Side-chain edits in a nanobody against a Sphingobacteriaceae thioesterase

The target is a thioesterase from Sphingobacteriaceae, or possibly one domain of that enzyme, and the binder is a nanobody.

Target sequence: MFTKPHEVHLRWSDLDPNFHLRHSSYYDLASQHRMDMLNSYGLTTTVMQEQYFAPVLLREECIFHREIRADDKIHIRLGLKEVINEGTRWTLVHQFTNFNNKRMAELTVDISWLNLKTRRLARPLPEIVKALYNSIMSEIG

Starting nanobody: EVQLVESGGGLVQAGESLRLSCAASGSVSKNAVMGWYRQPPGKQREGVAAIFGGSGTSYAESVKGRFAISKANAKNTVYLQMNSLRPEDTAVYYCKVNQGLRGYWGQGTQVTVSS

A model of the two together, with the target as the first chain:
Amino acid sequence: MFTKPHEVHLRWSDLDPNFHLRHSSYYDLASQHRMDMLNSYGLTTTVMQEQYFAPVLLREECIFHREIRADDKIHIRLGLKEVINEGTRWTLVHQFTNFNNKRMAELTVDISWLNLKTRRLARPLPEIVKALYNSIMSEIG
Amino acid sequence: EVQLVESGGGLVQAGESLRLSCAASGSVSKNAVMGWYRQPPGKQREGVAAIFGGSGTSYAESVKGRFAISKANAKNTVYLQMNSLRPEDTAVYYCKVNQGLRGYWGQGTQVTVSS
């Protein structure tokens, strides 16, 4: 189960010398997509600062199925694979596809919601993060 | 594979209570997120309550303090206790279980609250 597709715009600086998307650029594109998604639900960096919490990246992994070339038209979709530790740890999957829905890459991240004052897990989980979960799952499913 | 069966819907008067049940059959992970959604007449489906791996809960603002979600792990059953019902709570209520990248929906149960 994934979100509807969102078009990804490749920049010249995202490419390697062979005009393929540089493997490090997948992570940057995925990170930007996650931030855009949070912003669309009202969970901005301002709100995070005011409420003293943030998502912290614990692990990321990308599986590359096909090279993305400079001229390719690419979509990204977001899936929420797992939510554990009373909602404080999320596993998100980013699916990169072309116009024919061929899977180009799959990027998985593990994040935790941290309390910025204590630098420990955000317990209790902020209400806006709970609302975010409900909103994402209503759209995905 | 998970199948969900809701029960407990019906017609009640404003101020009364109902308890919805959702029995999940099949292999349900203890890390599954289970929840309730509703679709009011003429509106889009909206989240009502969810229970996260173990004991974390979330509620829509409109139902906080009136509704309570709970789970009986031994029976793979999630409940929604709905107190102080209002006409605006009238909707088809759906149970959902999320595990992995899969979501499972029940068929829905009608709740109608008359004034």

Residues are numbered sequentially along each chain, without an antibody numbering scheme. The site on the target spans a strand running from G79 to I84, the adjoining loop at E86 and G87, a helical face from E127 to S138, and both ends of the chain. In the starting model, the nanobody's CDR1 lies against target V83, I84 and Y133. CDR2 reaches from the E86 loop to the helical face, while CDR3 meets Y133, M137, the strand and the N-terminus.

All structures and binding outcomes here are computational estimates, and none has been measured. Each variant is compared with the parent, meaning the best design up to that point.

1. N31I is predicted to be deleterious. In the parent, N31 of CDR1 rests against target I84. Isoleucine might seem a natural partner for that hydrophobic side chain, but the variant yields no reliable model of the complex. Branching close to the backbone, or loss of the polar amide, may suit this loop poorly.

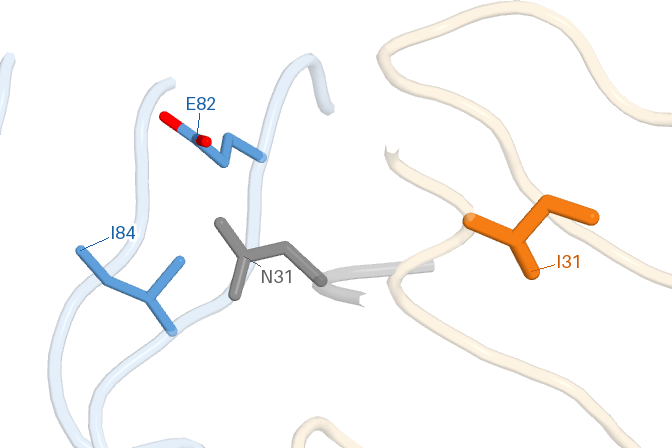
N31I is laid onto the parent's pose near target E82 and I84, with the old side chain gray, the new one orange and target residues blue. These views use one predicted model apiece and draw its polar contacts as dashes; the discussion ignores those that don't recur across predictions.

2. L101V scores below the parent. L101 in CDR3 makes a backbone-to-backbone hydrogen bond with target M1, and its side chain nestles among F2, G79, K81 and V93. With valine, the binding geometry becomes uncertain. The shorter side chain probably cannot reach as far into this patch.

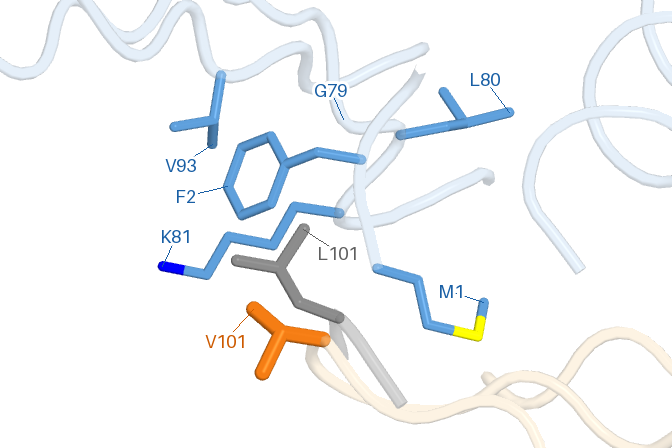
L101V is laid onto the parent's pose among target M1, F2, G79, L80, K81 and V93.

3. L101F underperforms in silico. Phenylalanine keeps the position hydrophobic but presents a larger, flat ring to the patch around target F2 and V93, and no dependable pose emerges. Since both a smaller and a larger residue fall short, leucine's shape appears to matter as well as its hydrophobicity.

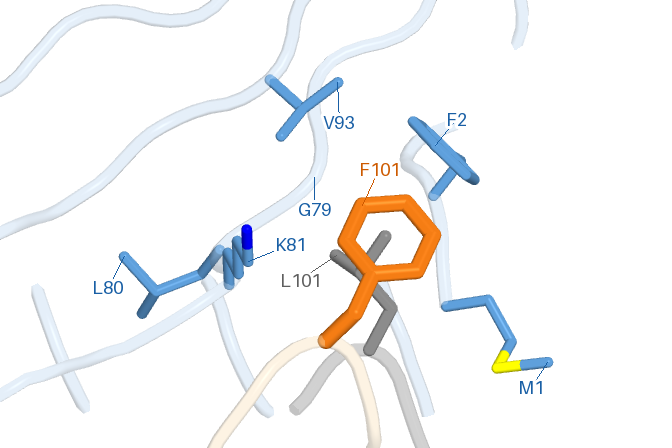
L101F is shown with target M1, F2, G79, L80, K81 and V93.

4. G56Y is computed to be unfavorable. G56 of CDR2 only grazes target E86, which might suggest room for a side chain. The tyrosine variant, however, cannot be placed on the target with confidence. Its ring may be too large for the space beside the E86 loop.

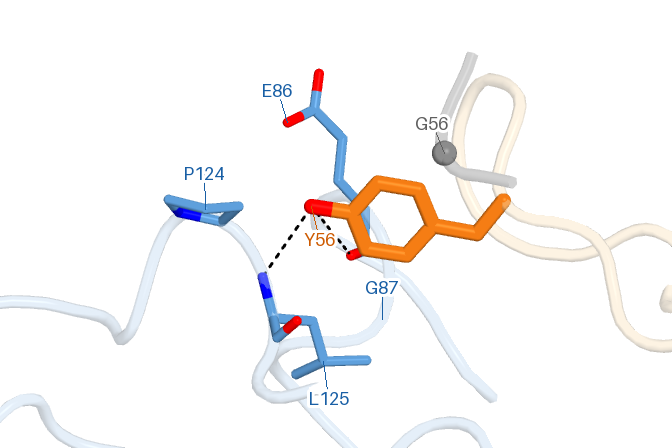
G56Y is shown beside target E86, G87, P124 and L125.

5. R102N is predicted to be deleterious. R102 of CDR3 has no persistent contact with the target, yet replacing it leaves the complex poorly defined. The contacts do not explain this result, though an indirect effect on loop shape or charge is possible.

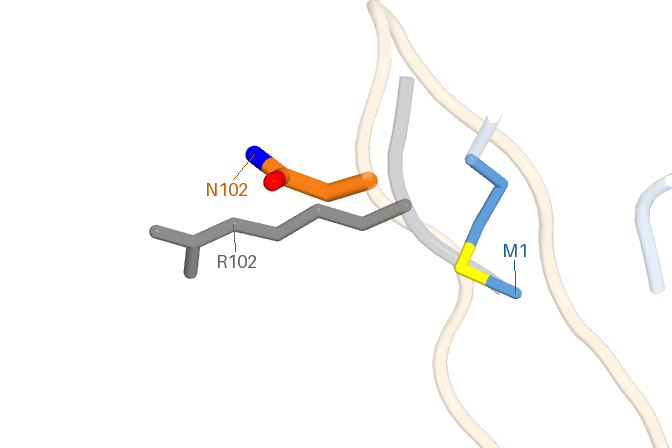
R102N is shown near target M1.

6. N98V scores below the parent. N98 in CDR3 hydrogen-bonds to target Y133 and lies against M137. Valine's side chain cannot form a hydrogen bond, and the variant has no convincing docked arrangement. The position likely needs a polar group for the tyrosine hydroxyl.

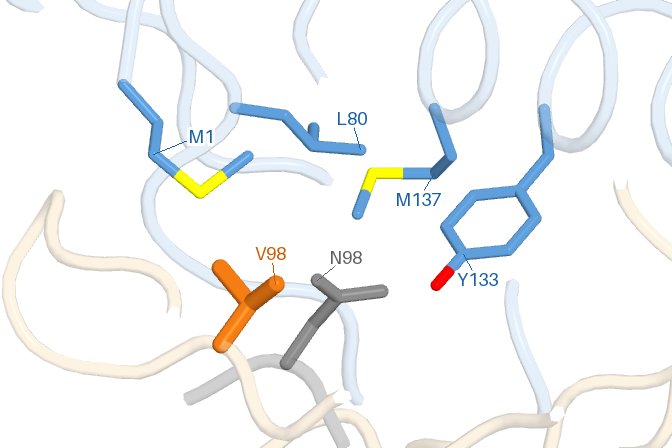
N98V is shown with target M1, L80, Y133 and M137.

7. G56T is predicted to be strongly beneficial and becomes the parent. Where glycine made only glancing contact, T56 hydrogen-bonds to target E86 through both backbone and side chain, bonds to the backbone of E86, and packs against E86 and L125. Binder G54 and S55 also gain backbone hydrogen bonds to E86, and L101 gains contact with target L80. Threonine seems to fit where tyrosine does not because it is compact, offering a hydroxyl to the glutamate and a methyl group for packing. It may also help arrange CDR2 around the carboxylate.

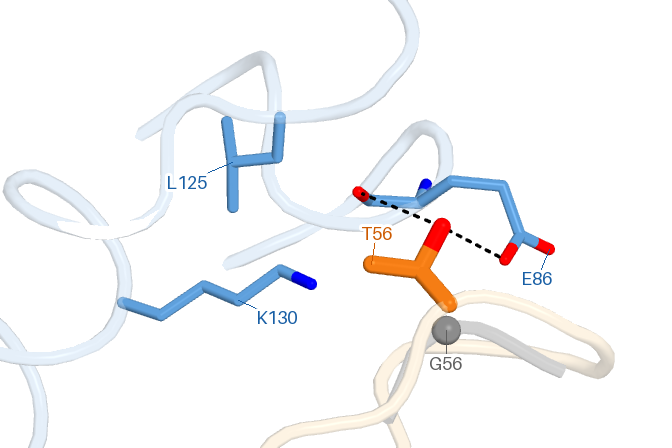
G56T is shown with target E86, L125 and K130.

8. N31W scores far below the new parent. Tryptophan puts a bulky indole where the small asparagine touches target I84, and the model no longer settles on a trustworthy pose. Like N31I, this suggests that a hydrophobic neighbor does not guarantee room for a larger hydrophobic residue.

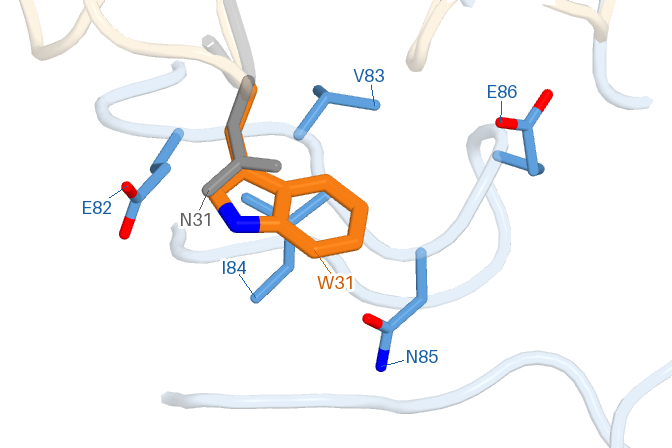
W31 of the N31W variant is laid onto the parent's pose beside target E82, V83, I84, N85 and E86.

9. L101D is computed to be highly unfavorable. In this parent, leucine packs against target F2, G79, L80 and K81 and keeps its backbone bond to M1. Aspartate gives no credible complex. Even with K81 nearby, placing a short, charged side chain in a largely nonpolar patch probably sacrifices packing and strips water from the carboxylate.

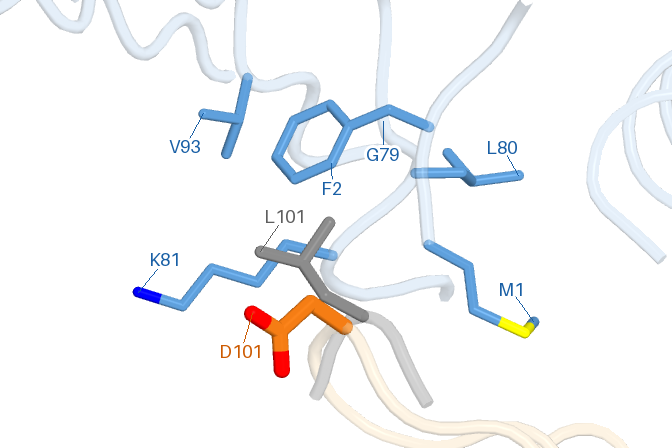
L101D is laid onto the parent's pose among target M1, F2, G79, L80, K81 and V93.

10. S55D underperforms in silico. S55 of CDR2 hydrogen-bonds to target E86 through its backbone and hydroxyl, whereas D55 makes no lasting contact with the target. The damage spreads along the loop: binder G54 and T56 lose their backbone bonds to E86, and T56 also loses its bond to the E86 backbone. The likely cause is that a hydrogen-bond donor has been replaced by a carboxylate that repels the glutamate.

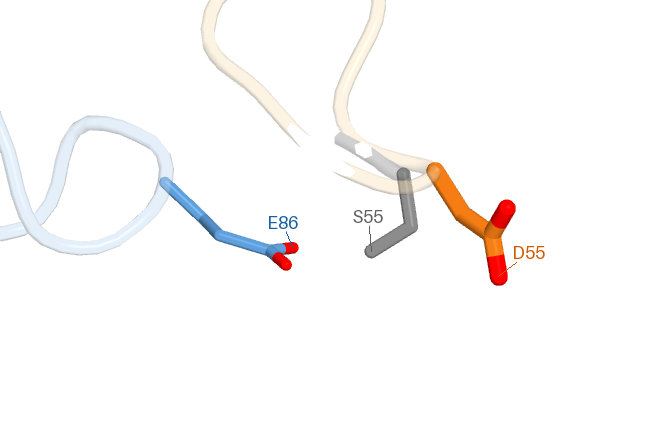
S55D is shown next to target E86.

11. G53L is predicted to be strongly deleterious. G53 of CDR2 just brushes target E86, and with leucine there the nanobody's placement is unresolved. The side chain may crowd the target loop, or CDR2 may need a backbone conformation that glycine adopts most easily.

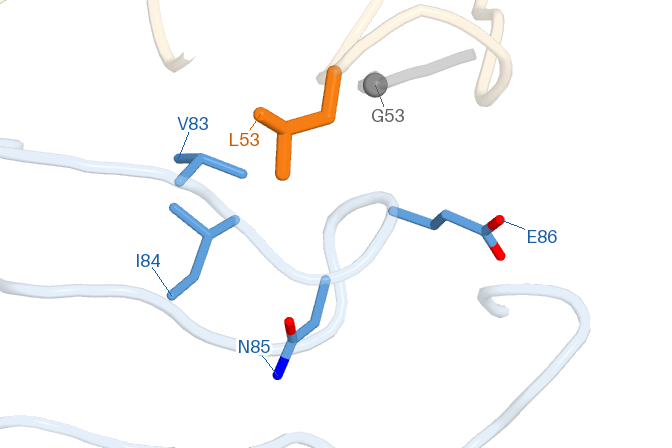
G53L is shown with target V83, I84, N85 and E86.

12. N31V scores below the parent. Valine packs against target I84, as asparagine does. Elsewhere, binder G47 gains a backbone hydrogen bond to target S138, while L101 loses contact with L80. These shifts do not clearly explain the result, but all three hydrophobic replacements trail asparagine, suggesting a preference for a small polar residue.

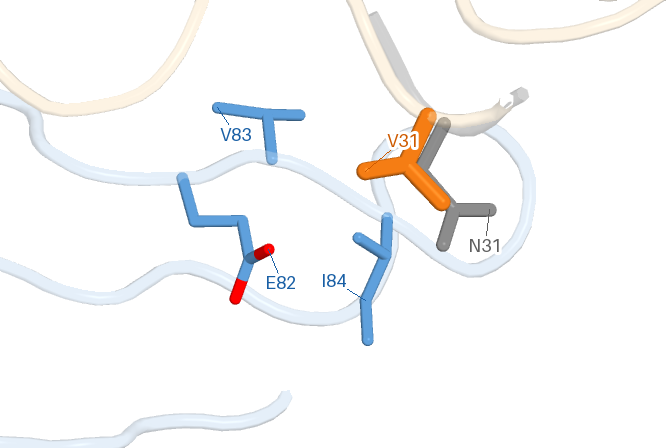
N31V is shown beside target E82, V83 and I84.

13. N98H outperforms the parent in silico and is carried forward. Histidine preserves the hydrogen bond to target Y133 and the contact with M137. It adds a hydrogen bond to the L80 backbone and packs against L80 and Y133. Framework residue W105 regains contact with target G141, although L101 no longer touches L80. The imidazole appears to bridge strand and helix, retaining the polarity that valine lacks while offering more packing surface than asparagine.

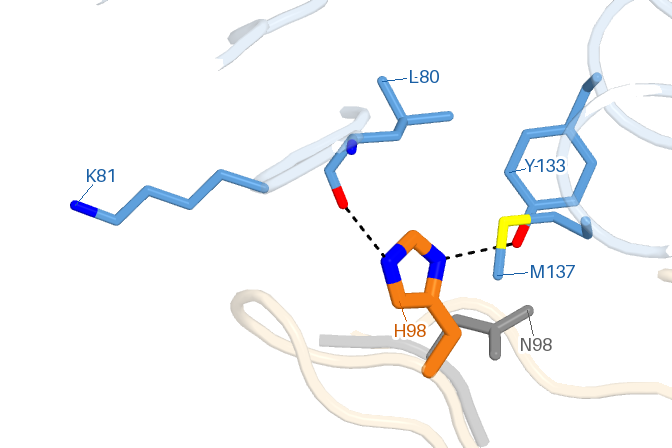
N98H is shown with target L80, K81, Y133 and M137.

14. G54E is computed to be favorable and is kept in the parent. Like glycine, E54 hydrogen-bonds to target E86 through its backbone, and its side chain gains no contact. Binder T56 loses its bond to the E86 backbone, and binder K96 loses one to the G141 backbone, so the contacts do not account for the improvement. The contrast with S55D may arise because position 54 engages E86 only through the main chain, leaving its charge free to point away.

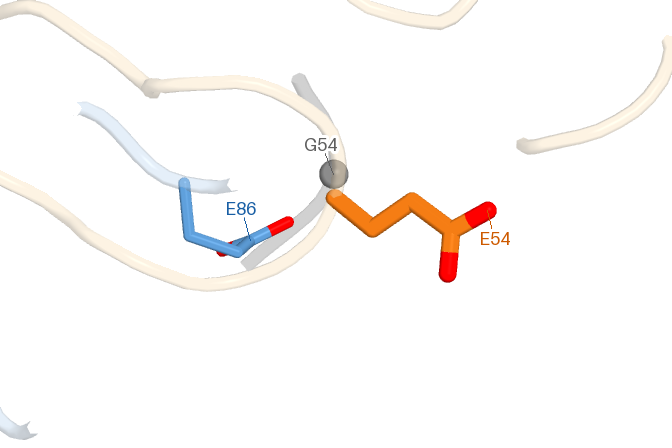
G54E is shown next to target E86.

15. V33L scores far below the parent. At this CDR1 position, both valine and leucine pack against target V83 and Y133, but in the variant binder H98 loses its packing against Y133. The longer side chain may disturb the close fit around that tyrosine. Keeping the same neighbors need not mean fitting them equally well.

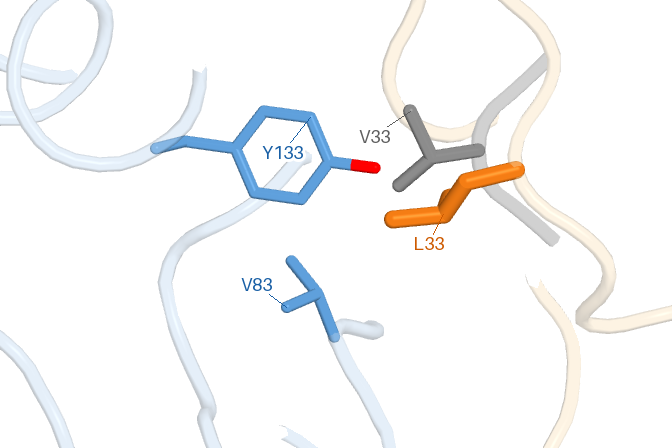
V33L is shown with target V83 and Y133.

The best design carries G54E/G56T/N98H. It scores far above the starting nanobody, and its interface is modelled with confidence.

Final nanobody: EVQLVESGGGLVQAGESLRLSCAASGSVSKNAVMGWYRQPPGKQREGVAAIFGESTTSYAESVKGRFAISKANAKNTVYLQMNSLRPEDTAVYYCKVHQGLRGYWGQGTQVTVSS

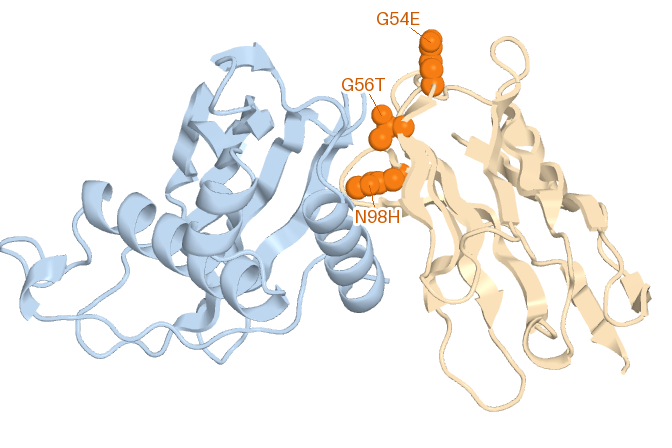
The whole final complex is shown with the target pale blue, the binder pale orange and the side chains that differ from the start as orange spheres.

The predictions favor a binder that surrounds target E86 with hydrogen-bond donors from CDR2. This means the backbone of positions 54 to 56 and small hydroxyl side chains at 55 and 56, with T56 also reaching target L125. Glycine is preferred to leucine at 53, and glutamate to glycine at 54. Around target V83 and Y133, the models favor a compact valine at 33 and a polar ring at 98 that also reaches L80 and M137. Binder F52, which was never varied, packs here too, while T57 and S58 contact K130 and N134 on the helix. The patch formed by target F2, G79, K81 and V93 is best served by leucine at 101, flanked by backbone bonds from binder G100 to K81 and from L101 to M1. The predictions argue against hydrophobic replacements at 31, a longer residue at 33, an acid at 55, a bulky ring at 56, a nonpolar residue at 98, a change of shape or charge at 101, and exchanging R102 for asparagine.